# Tuning a minibinder against a Nocardia phosphoribosyltransferase

The target is a phosphoribosyltransferase from Nocardia, and the sequence shown may be one domain of it.

Target sequence: MDRTARSGDHSGRRTHQRSLFLDRRDAGRRLAYQLQAFRGPDVVTLGVPRGGLAVAYEVAAALRVPLDTVVVNKLRVPYRPDLTFGAVAEHDTKLIDEVVVRGAMLTAAEITAAERHGSDRLRRRCQRFHPHGRRAELHGRTALVIDDGVRTGITARTACQAAYRRGAVRVVLAVPVAPHRIARTLSYYADKVVCLETPAQIRTIGQAYQRFDTLTDTEVDGLLRGDTASPRMGPRNHEAGRGTTT

Starting binder, 66 residues: MKEYTETELMQLLYEMLKSYEPSNVDDMIELFEKFLEKNHPEAAEFLRSDKDMRDTIRERAKLYFQ

Here is the predicted structure of the unmutated complex.
Amino acid sequence: MDRTARSGDHSGRRTHQRSLFLDRRDAGRRLAYQLQAFRGPDVVTLGVPRGGLAVAYEVAAALRVPLDTVVVNKLRVPYRPDLTFGAVAEHDTKLIDEVVVRGAMLTAAEITAAERHGSDRLRRRCQRFHPHGRRAELHGRTALVIDDGVRTGITARTACQAAYRRGAVRVVLAVPVAPHRIARTLSYYADKVVCLETPAQIRTIGQAYQRFDTLTDTEVDGLLRGDTASPRMGPRNHEAGRGTTT
Amino acid sequence: MKEYTETELMQLLYEMLKSYEPSNVDDMIELFEKFLEKNHPEAAEFLRSDKDMRDTIRERAKLYFQ
């Protein structure tokens, strides 16, 4: 059997499929195990906010390398908001999918308006995720670009391009899950691709996870500061565990 | 008669394209008109009444085939 659990063939009931990962932290720890060759003083981990930060945090912790972010905003078709036609990212990075543009019949004016709104939003998010404007230096370094999954590849491609434009001499794209056909194309956009699971189909990235809640602002802040509690460190109880581990 | 925006008509046009593969602009317009008559008769009525919108939708259809 070539990958993910899939629908059973009994009496028309769908077979329950188990999630591939418990949560983003679990996926990040498993991804880090596959990335052991990328320990070194010239490696920087770039998480794609928001969800990718939790995965990237666990990778950076396990490899003992710096964690930073690479911010990407998708450009969506106005009358089909579920359909992405491009993305914008840091360092004047833009990717437009001309097949989607033609199929959605987008006008030049609509594309320009979406780019403008996406760039404005990108600027605000960069202020959030690069506090004080600080960014890890990438010149001469390997960037590990990490997200919580890939569906179409537009975010991953744009993030990788932004990492190169930021000065990285080598870009490694690492994600827990991507559809098989998409995973094969990602090597065109990065020097190396590491992908833990490649199911035939993914409707949403969250299908790979038992828990896939939106990260809270508190969780994001903790990840950015590097003071995130161990998964065992729940809210206080009286006998709270103490040790933290990766 | 209910009025429709260009955005609303584009949503309906895209809905039609899920099920039909027009061969050219004229074919797309004909299929869209039939789709609206069957599934969205108020939109069909509006589109019949508004030449500027029909011209706009035709210009959109040209983008599909460029």

The target site combines loop residues Tyr79, Arg80, Leu83, Met105, Leu106 and Thr107 with helical residues Arg102, Gly103, Ala104 and Glu110. The binder faces it with helices 1 and 4.

Every structure here, and every gain or loss in binding, is computed rather than measured. Each trial mutates the best design so far, called the template, and is compared with it.

## Trial 1: M10R, H40Y, R60I

What happens when binder position 10 gains a charge, position 60 loses one, and a loop histidine becomes tyrosine?

Result: The mutations are predicted to weaken binding greatly. In the template, Met10 on helix 1 rests against target Tyr79 and Met105. Binder Arg60 on helix 4 hydrogen-bonds to the target's Met105 backbone, touches Thr107 and forms a salt bridge with Glu110. Binder His40 has no stable contact. The variant cannot be placed reliably, but it probably puts charge into a nonpolar patch while removing a polar anchor.

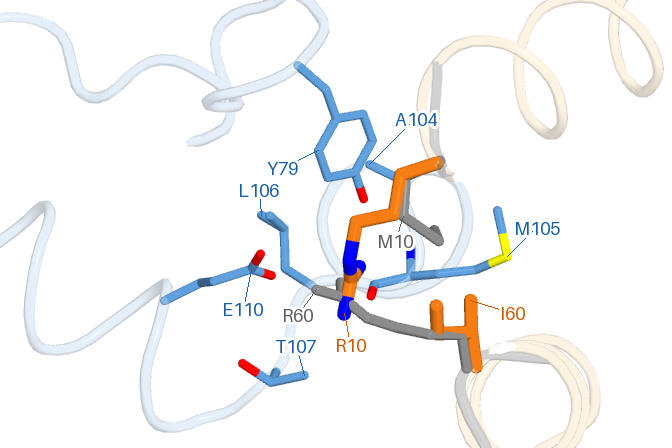
M10R and R60I are overlaid on the template pose near target Tyr79, Met105 and Glu110, with old side chains gray, new ones orange and target residues blue. Here and below, any dashes link polar atoms that lie close in one sampled model; some don't hold up in repeat predictions, and the text doesn't count them.

## Trial 2: M28I, R60Y, Q66I

How does the binder fare with tyrosine at 60 and isoleucines at 28 and 66?

Result: The modelled interaction gets much weaker, and its geometry is uncertain. Binder Met28 on helix 2 and Gln66 at the chain's end only graze target Met105 and Arg102, respectively. That makes R60Y the likeliest cause, since tyrosine has no positive charge to pair with target Glu110.

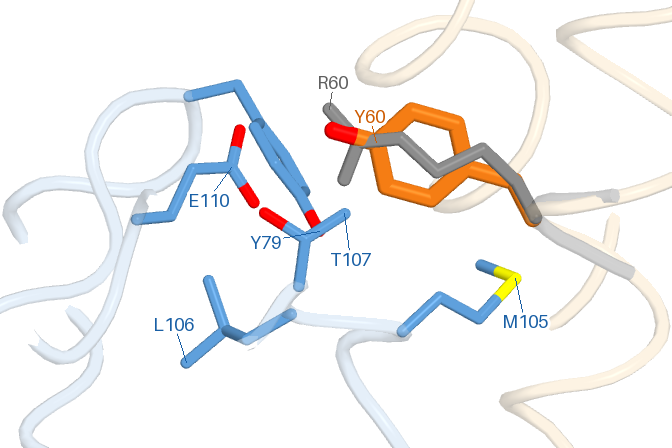
R60Y is overlaid on the template pose beside target Met105, Thr107 and Glu110.

## Trial 3: T7E, R60L

What follows from glutamate at binder position 7 and leucine at 60?

Result: This pair is predicted to impair binding severely, leaving no dependable pose. Binder Thr7 on helix 1 originally lies against target Tyr79. Adding an acid there and removing Arg60 both make the binder more negative, which may be unwelcome near target Glu110.

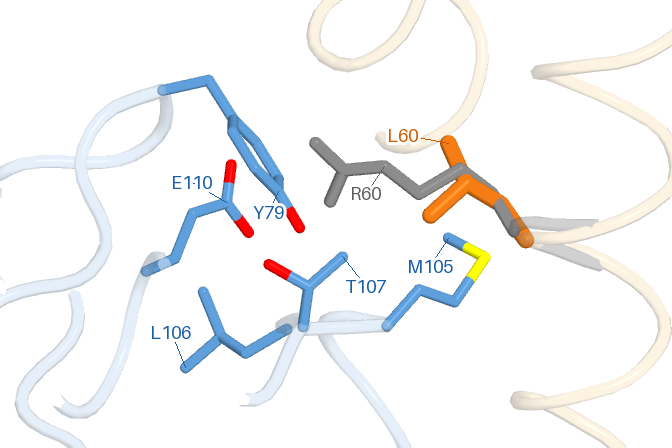
R60L is superimposed on the template pose near target Met105, Thr107 and Glu110.

## Trial 4: M10W, K18G

How does binder helix 1 respond to tryptophan at 10 and glycine at 18?

Result: The modelled interface deteriorates sharply. Binder Lys18 sits near the like-charged target Arg80, so removing it could ease repulsion, but glycine tends to destabilize helices. Tryptophan may also be too large for Met10's place against target Tyr79 and Met105. The variant has no reliable placement, and the two effects cannot be separated.

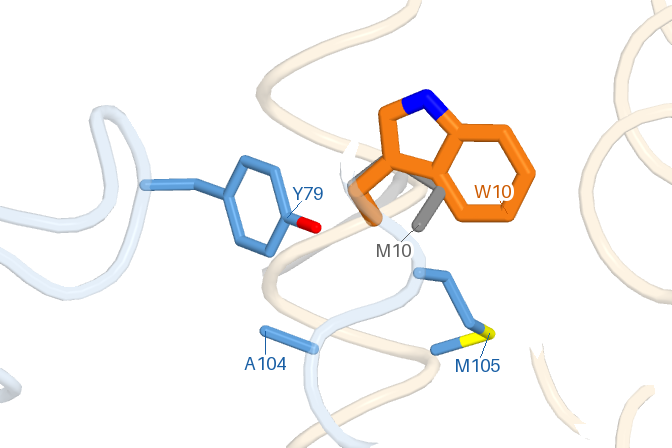
M10W is laid onto the template pose beside target Tyr79, Ala104 and Met105.

## Trial 5: Y14D, Y64F

What if two binder tyrosines become aspartate and phenylalanine?

Result: Together they are predicted to diminish binding greatly. In the template, Tyr14 on helix 1 leans on target Arg80 and Leu83, while Tyr64 on helix 4 covers target Gly103 and Met105. The new contacts are uncertain. Aspartate could attract Arg80, but it gives up a broad ring surface, whereas phenylalanine loses only a hydroxyl.

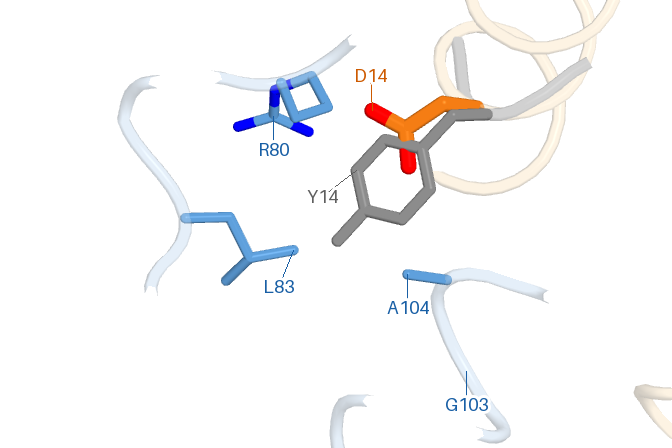
Y14D is overlaid on the template pose near target Arg80 and Leu83.

## Trial 6: Y14R, L17Y, R60N

What do arginine at 14, tyrosine at 17 and asparagine at 60 do to the binder?

Result: The modelled interaction gets far weaker, with no trustworthy arrangement. Each mutation has a plausible cost. Arg14 brings positive charge toward target Arg80, Tyr17 adds bulk where helix 1's Leu17 meets target Met105, and Asn60 lacks the reach and charge to pair with target Glu110.

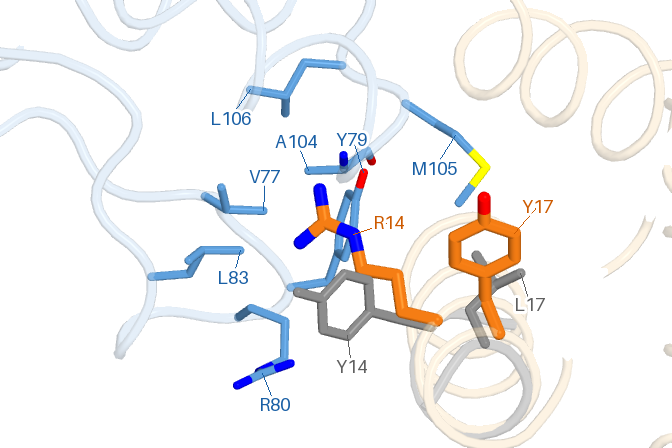
Y14R and L17Y are superimposed on the template pose near target Arg80, Leu83 and Met105.

## Trial 7: L13F

Does an aromatic ring suit binder position 13?

Result: L13F is predicted to weaken binding, though less drastically than the preceding mutations. Leu13 on helix 1 is among the binder side chains surrounding target Met105. The variant's pose is uncertain, but a larger, rigid ring may fit that space poorly.

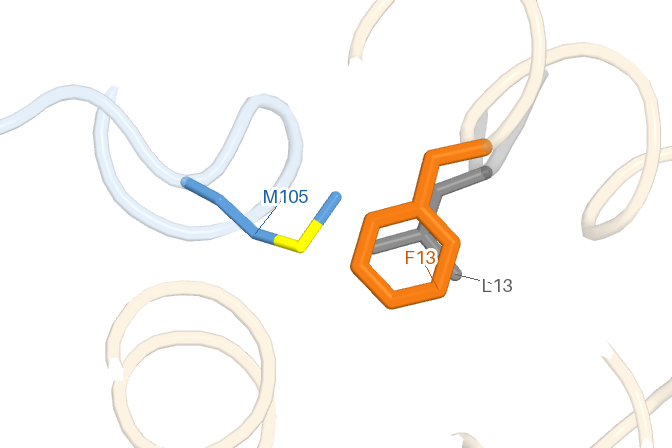
L13F is shown beside target Met105.

## Trial 8: Q11Y

Does an aromatic ring suit binder position 11?

Result: Q11Y is predicted to strengthen binding greatly, and this variant becomes the template. Gln11 on helix 1 touches target Tyr79, whereas Tyr11 lies against target Arg80. Elsewhere, binder Glu15 gains a salt bridge with Arg80, and binder Tyr14 reaches target Gly103. Aromatic rings pair well with arginine's flat, charged group, so Tyr11 may hold Arg80 where Glu15 can meet it.

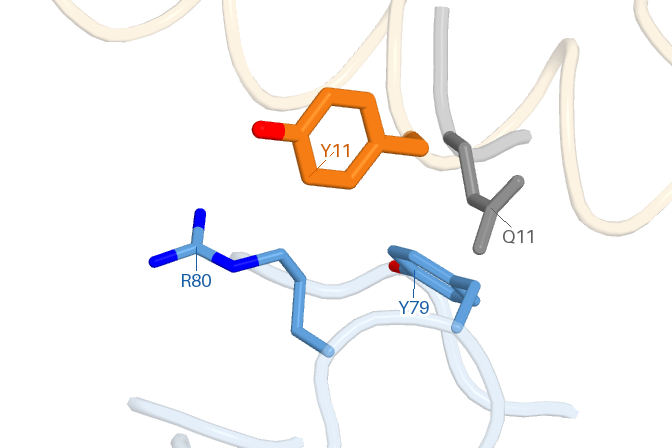
Q11Y is shown with target Tyr79 and Arg80.

## Trial 9: L13F, L17F, Y64F

What happens with phenylalanine at binder positions 13, 17 and 64?

Result: The modelled interface deteriorates badly, and the binder cannot be positioned with confidence. All three original residues touch target Met105. Exchanging two leucines for rings may crowd it, consistent with L13F alone, and the lost hydroxyl at 64 could add to the cost.

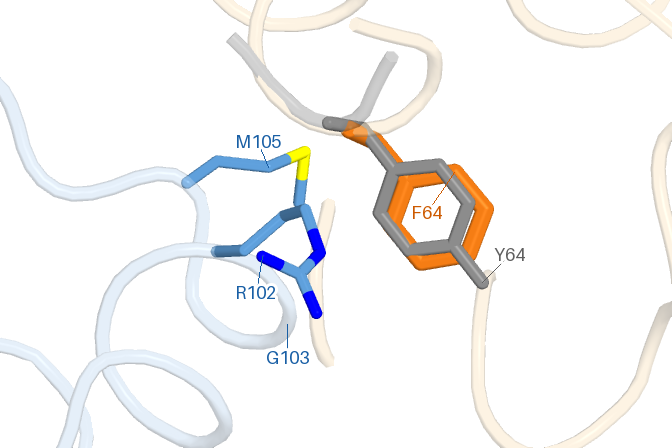
Y64F appears with target Arg102, Gly103 and Met105.

## Trial 10: L17Y

What does tyrosine at binder position 17 do on its own?

Result: It is predicted to impair binding severely. Leu17 offers target Met105 a compact, nonpolar surface. No reliable pose emerges for Tyr17, but its size and polar hydroxyl probably suit that spot poorly.

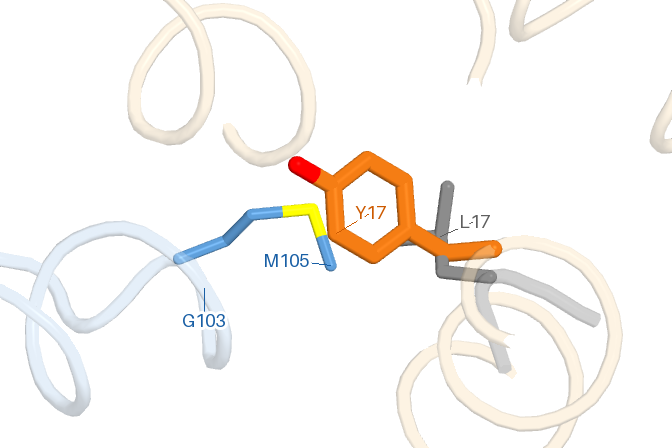
L17Y is overlaid on the template pose near target Gly103 and Met105.

## Trial 11: L63F

How does phenylalanine fare at position 63 of binder helix 4?

Result: The modelled interaction gets much weaker. Leu63 nestles against target Met105 and Thr107, while the contacts of Phe63 cannot be assigned. Both side chains are hydrophobic, so size or shape is the likely difficulty.

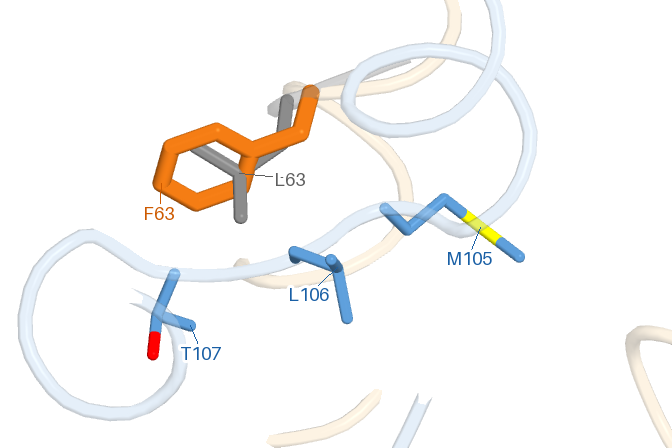
L63F is shown near target Met105, Leu106 and Thr107.

## Trial 12: T7Y, M10L, E33L

What comes of tyrosine at binder position 7 with leucines at 10 and 33?

Result: The combination is predicted to improve binding, and all three mutations join Q11Y in the template. Where Thr7 touches only target Tyr79, Tyr7 also reaches target Pro78 and Glu110, hydrogen-bonding to the latter. Leu10 keeps the Tyr79 contact, but binder positions 10 and 17 both lose touch with target Met105. Position 33 on helix 2 has no stable contact before or after. Tyr7's reach may outweigh the losses, though no mutation is tested alone.

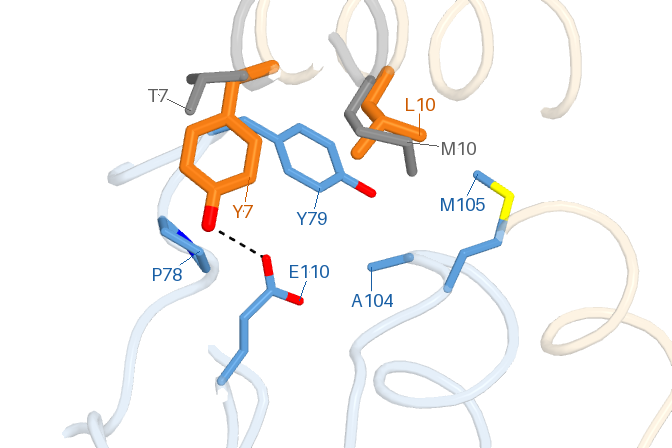
T7Y and M10L appear with target Pro78, Tyr79, Met105 and Glu110.

## Trial 13: Y7M, Y64L

What if binder Tyr7 becomes methionine and Tyr64 becomes leucine?

Result: These mutations are predicted to diminish binding sharply, with no dependable placement. Methionine cannot reproduce Tyr7's hydrogen bond to target Glu110, and leucine may cover target Gly103 and Met105 less well than a flat ring does.

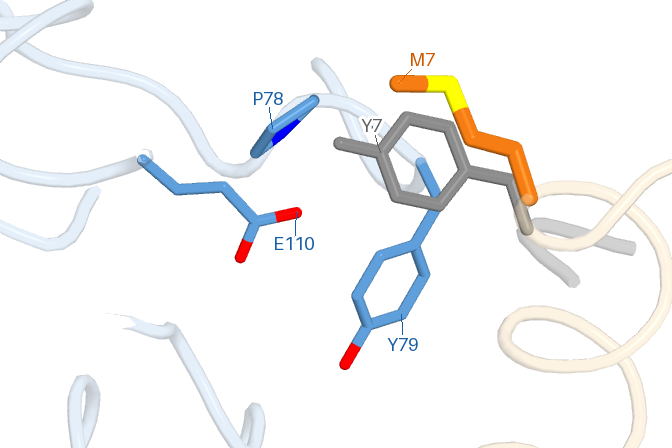
Y7M is shown with target Pro78, Tyr79 and Glu110.

## Trial 14: E15R, Y64F

What follows from reversing the charge at binder position 15 and removing the hydroxyl at 64?

Result: The modelled interaction gets far weaker. Glu15's salt bridge with target Arg80 disappears, and Arg15 finds no lasting partner. Phe64 still sits against target Gly103 and Met105. The contacts therefore point to the charge reversal, although a cost from Y64F remains possible.

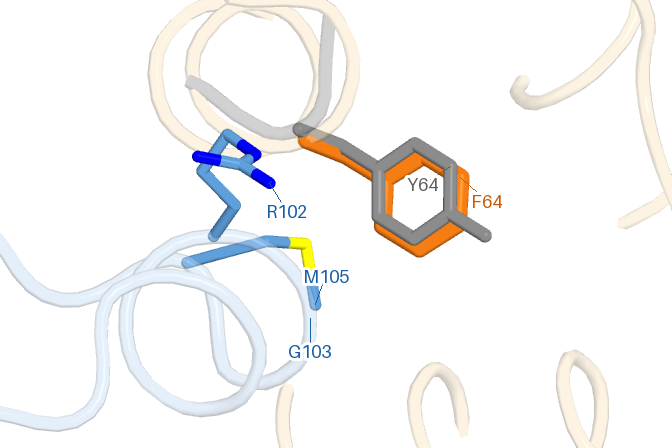
Y64F is shown beside target Arg102, Gly103 and Met105.

## Trial 15: Y7I, Y11F

How does the binder fare with isoleucine at 7 and phenylalanine at 11?

Result: The pair is predicted to weaken binding greatly, and the pose becomes uncertain. Isoleucine cannot hydrogen-bond to target Glu110 as Tyr7 does. Phenylalanine retains a ring that could meet target Arg80, so the known contacts do not fully explain so large a loss.

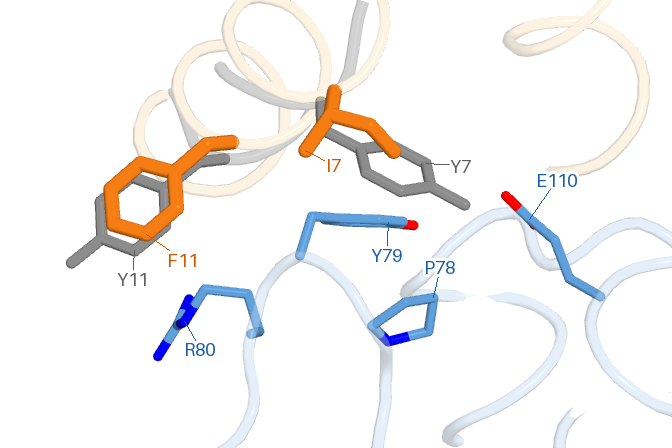
Y7I and Y11F appear with target Pro78, Tyr79, Arg80 and Glu110.

## Trial 16: Y11P, Y64L

What do proline at binder position 11 and leucine at 64 do?

Result: The modelled interface deteriorates severely, and the binder shifts. Pro11 touches target Tyr79 instead of Arg80. Leu64 leaves target Gly103 and Met105 for Arg102, where it packs and makes a backbone hydrogen bond. Binder Tyr7 also stops resting on target Glu110. Proline may distort helix 1, and the new contacts apparently fail to make up for the two lost rings.

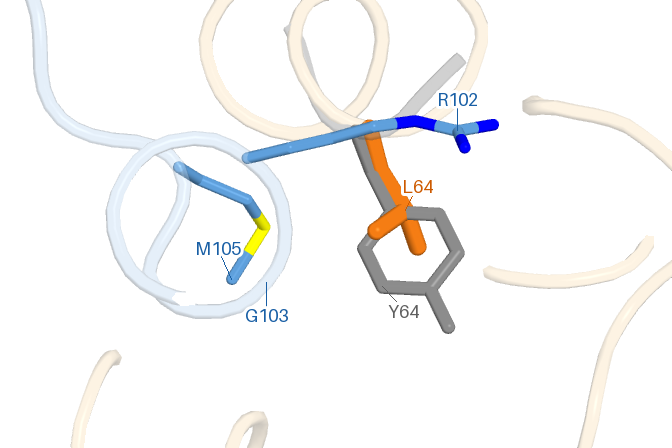
Y64L is shown with target Arg102, Gly103 and Met105.

## Trial 17: R60L

What does leucine at binder position 60 do on its own?

Result: R60L is predicted to impair binding greatly, leaving no reliable pose. Leucine might still touch target Met105 and Thr107, but its side chain can supply neither the hydrogen bond to the Met105 backbone nor the salt bridge with Glu110. This suggests that losing Arg60 also contributes in trials 1, 2, 3 and 6.

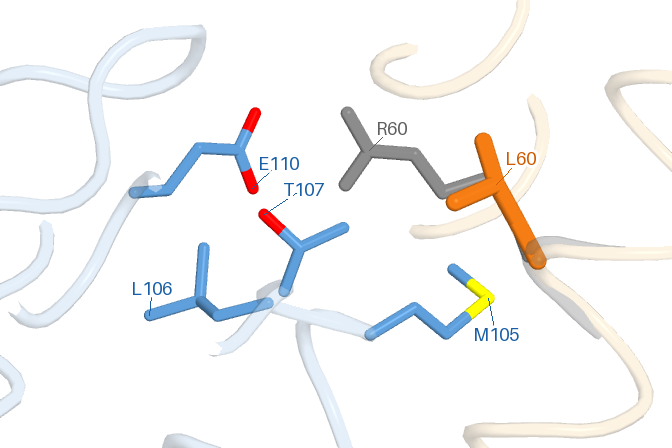
R60L is laid onto the template pose near target Met105, Thr107 and Glu110.

## Trial 18: Y7N, L10M

What happens when binder position 7 becomes asparagine and position 10 returns to methionine?

Result: The pair is predicted to boost binding, and both mutations are kept. Asn7 touches only target Tyr79, giving up Pro78 and Glu110. Met10 again spans target Tyr79 and Met105, binder Leu17 regains Met105, and binder Tyr14 picks up Tyr79. The restored packing may outweigh the lost hydrogen bond. That bond thus seems dispensable, at least alongside Met10, so its loss may not explain trials 13 and 15.

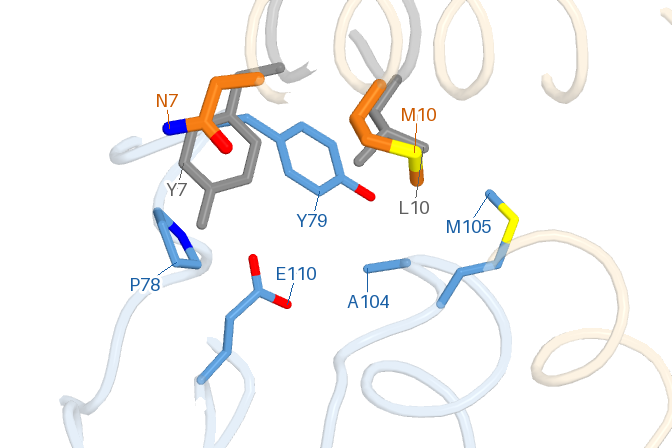
Y7N and L10M appear with target Pro78, Tyr79, Met105 and Glu110.

## The final design: T7N, Q11Y, E33L

The trial 18 variant ranks best overall. Its interface is modelled with confidence, and it is predicted to bind far more strongly than the start.

Final sequence: MKEYTENELMYLLYEMLKSYEPSNVDDMIELFLKFLEKNHPEAAEFLRSDKDMRDTIRERAKLYFQ

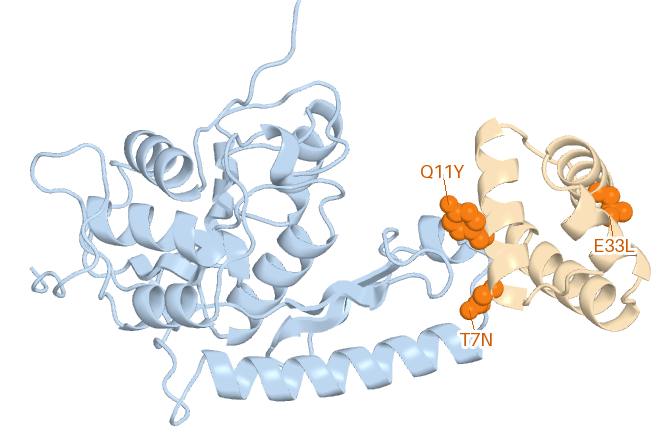
The whole final complex shows the target in pale blue and the binder in pale orange, with side chains that differ from the start as orange spheres.

## What this target wants from a binder

The predictions favor a close-fitting, largely nonpolar pocket for target Met105, built from binder Met10, Leu13, Leu17, Met28, Leu63 and Tyr64. Leucine is preferred at 13, 17 and 63, where each aromatic replacement tried is predicted to weaken binding. Tyrosine is the safest choice at 64, although it is never changed alone.

Around target Tyr79 and Arg80, the models favor binder tyrosines at 11 and 14, plus an acidic Glu15 to pair with Arg80. Tyr11 has the clearest support, because its predicted gain comes from a single mutation. On helix 4, they favor the long, positive Arg60, which links the target's Met105 backbone and Glu110.

Binder position 7 appears more flexible, with threonine, tyrosine and asparagine all meeting target Tyr79, while the contribution of Leu33 is unresolved. The predictions argue against replacing binder Arg60 or crowding target Met105. Less directly, through combined mutations, they also discourage positive charge at binder positions 10, 14 and 15, and glycine or proline within helix 1.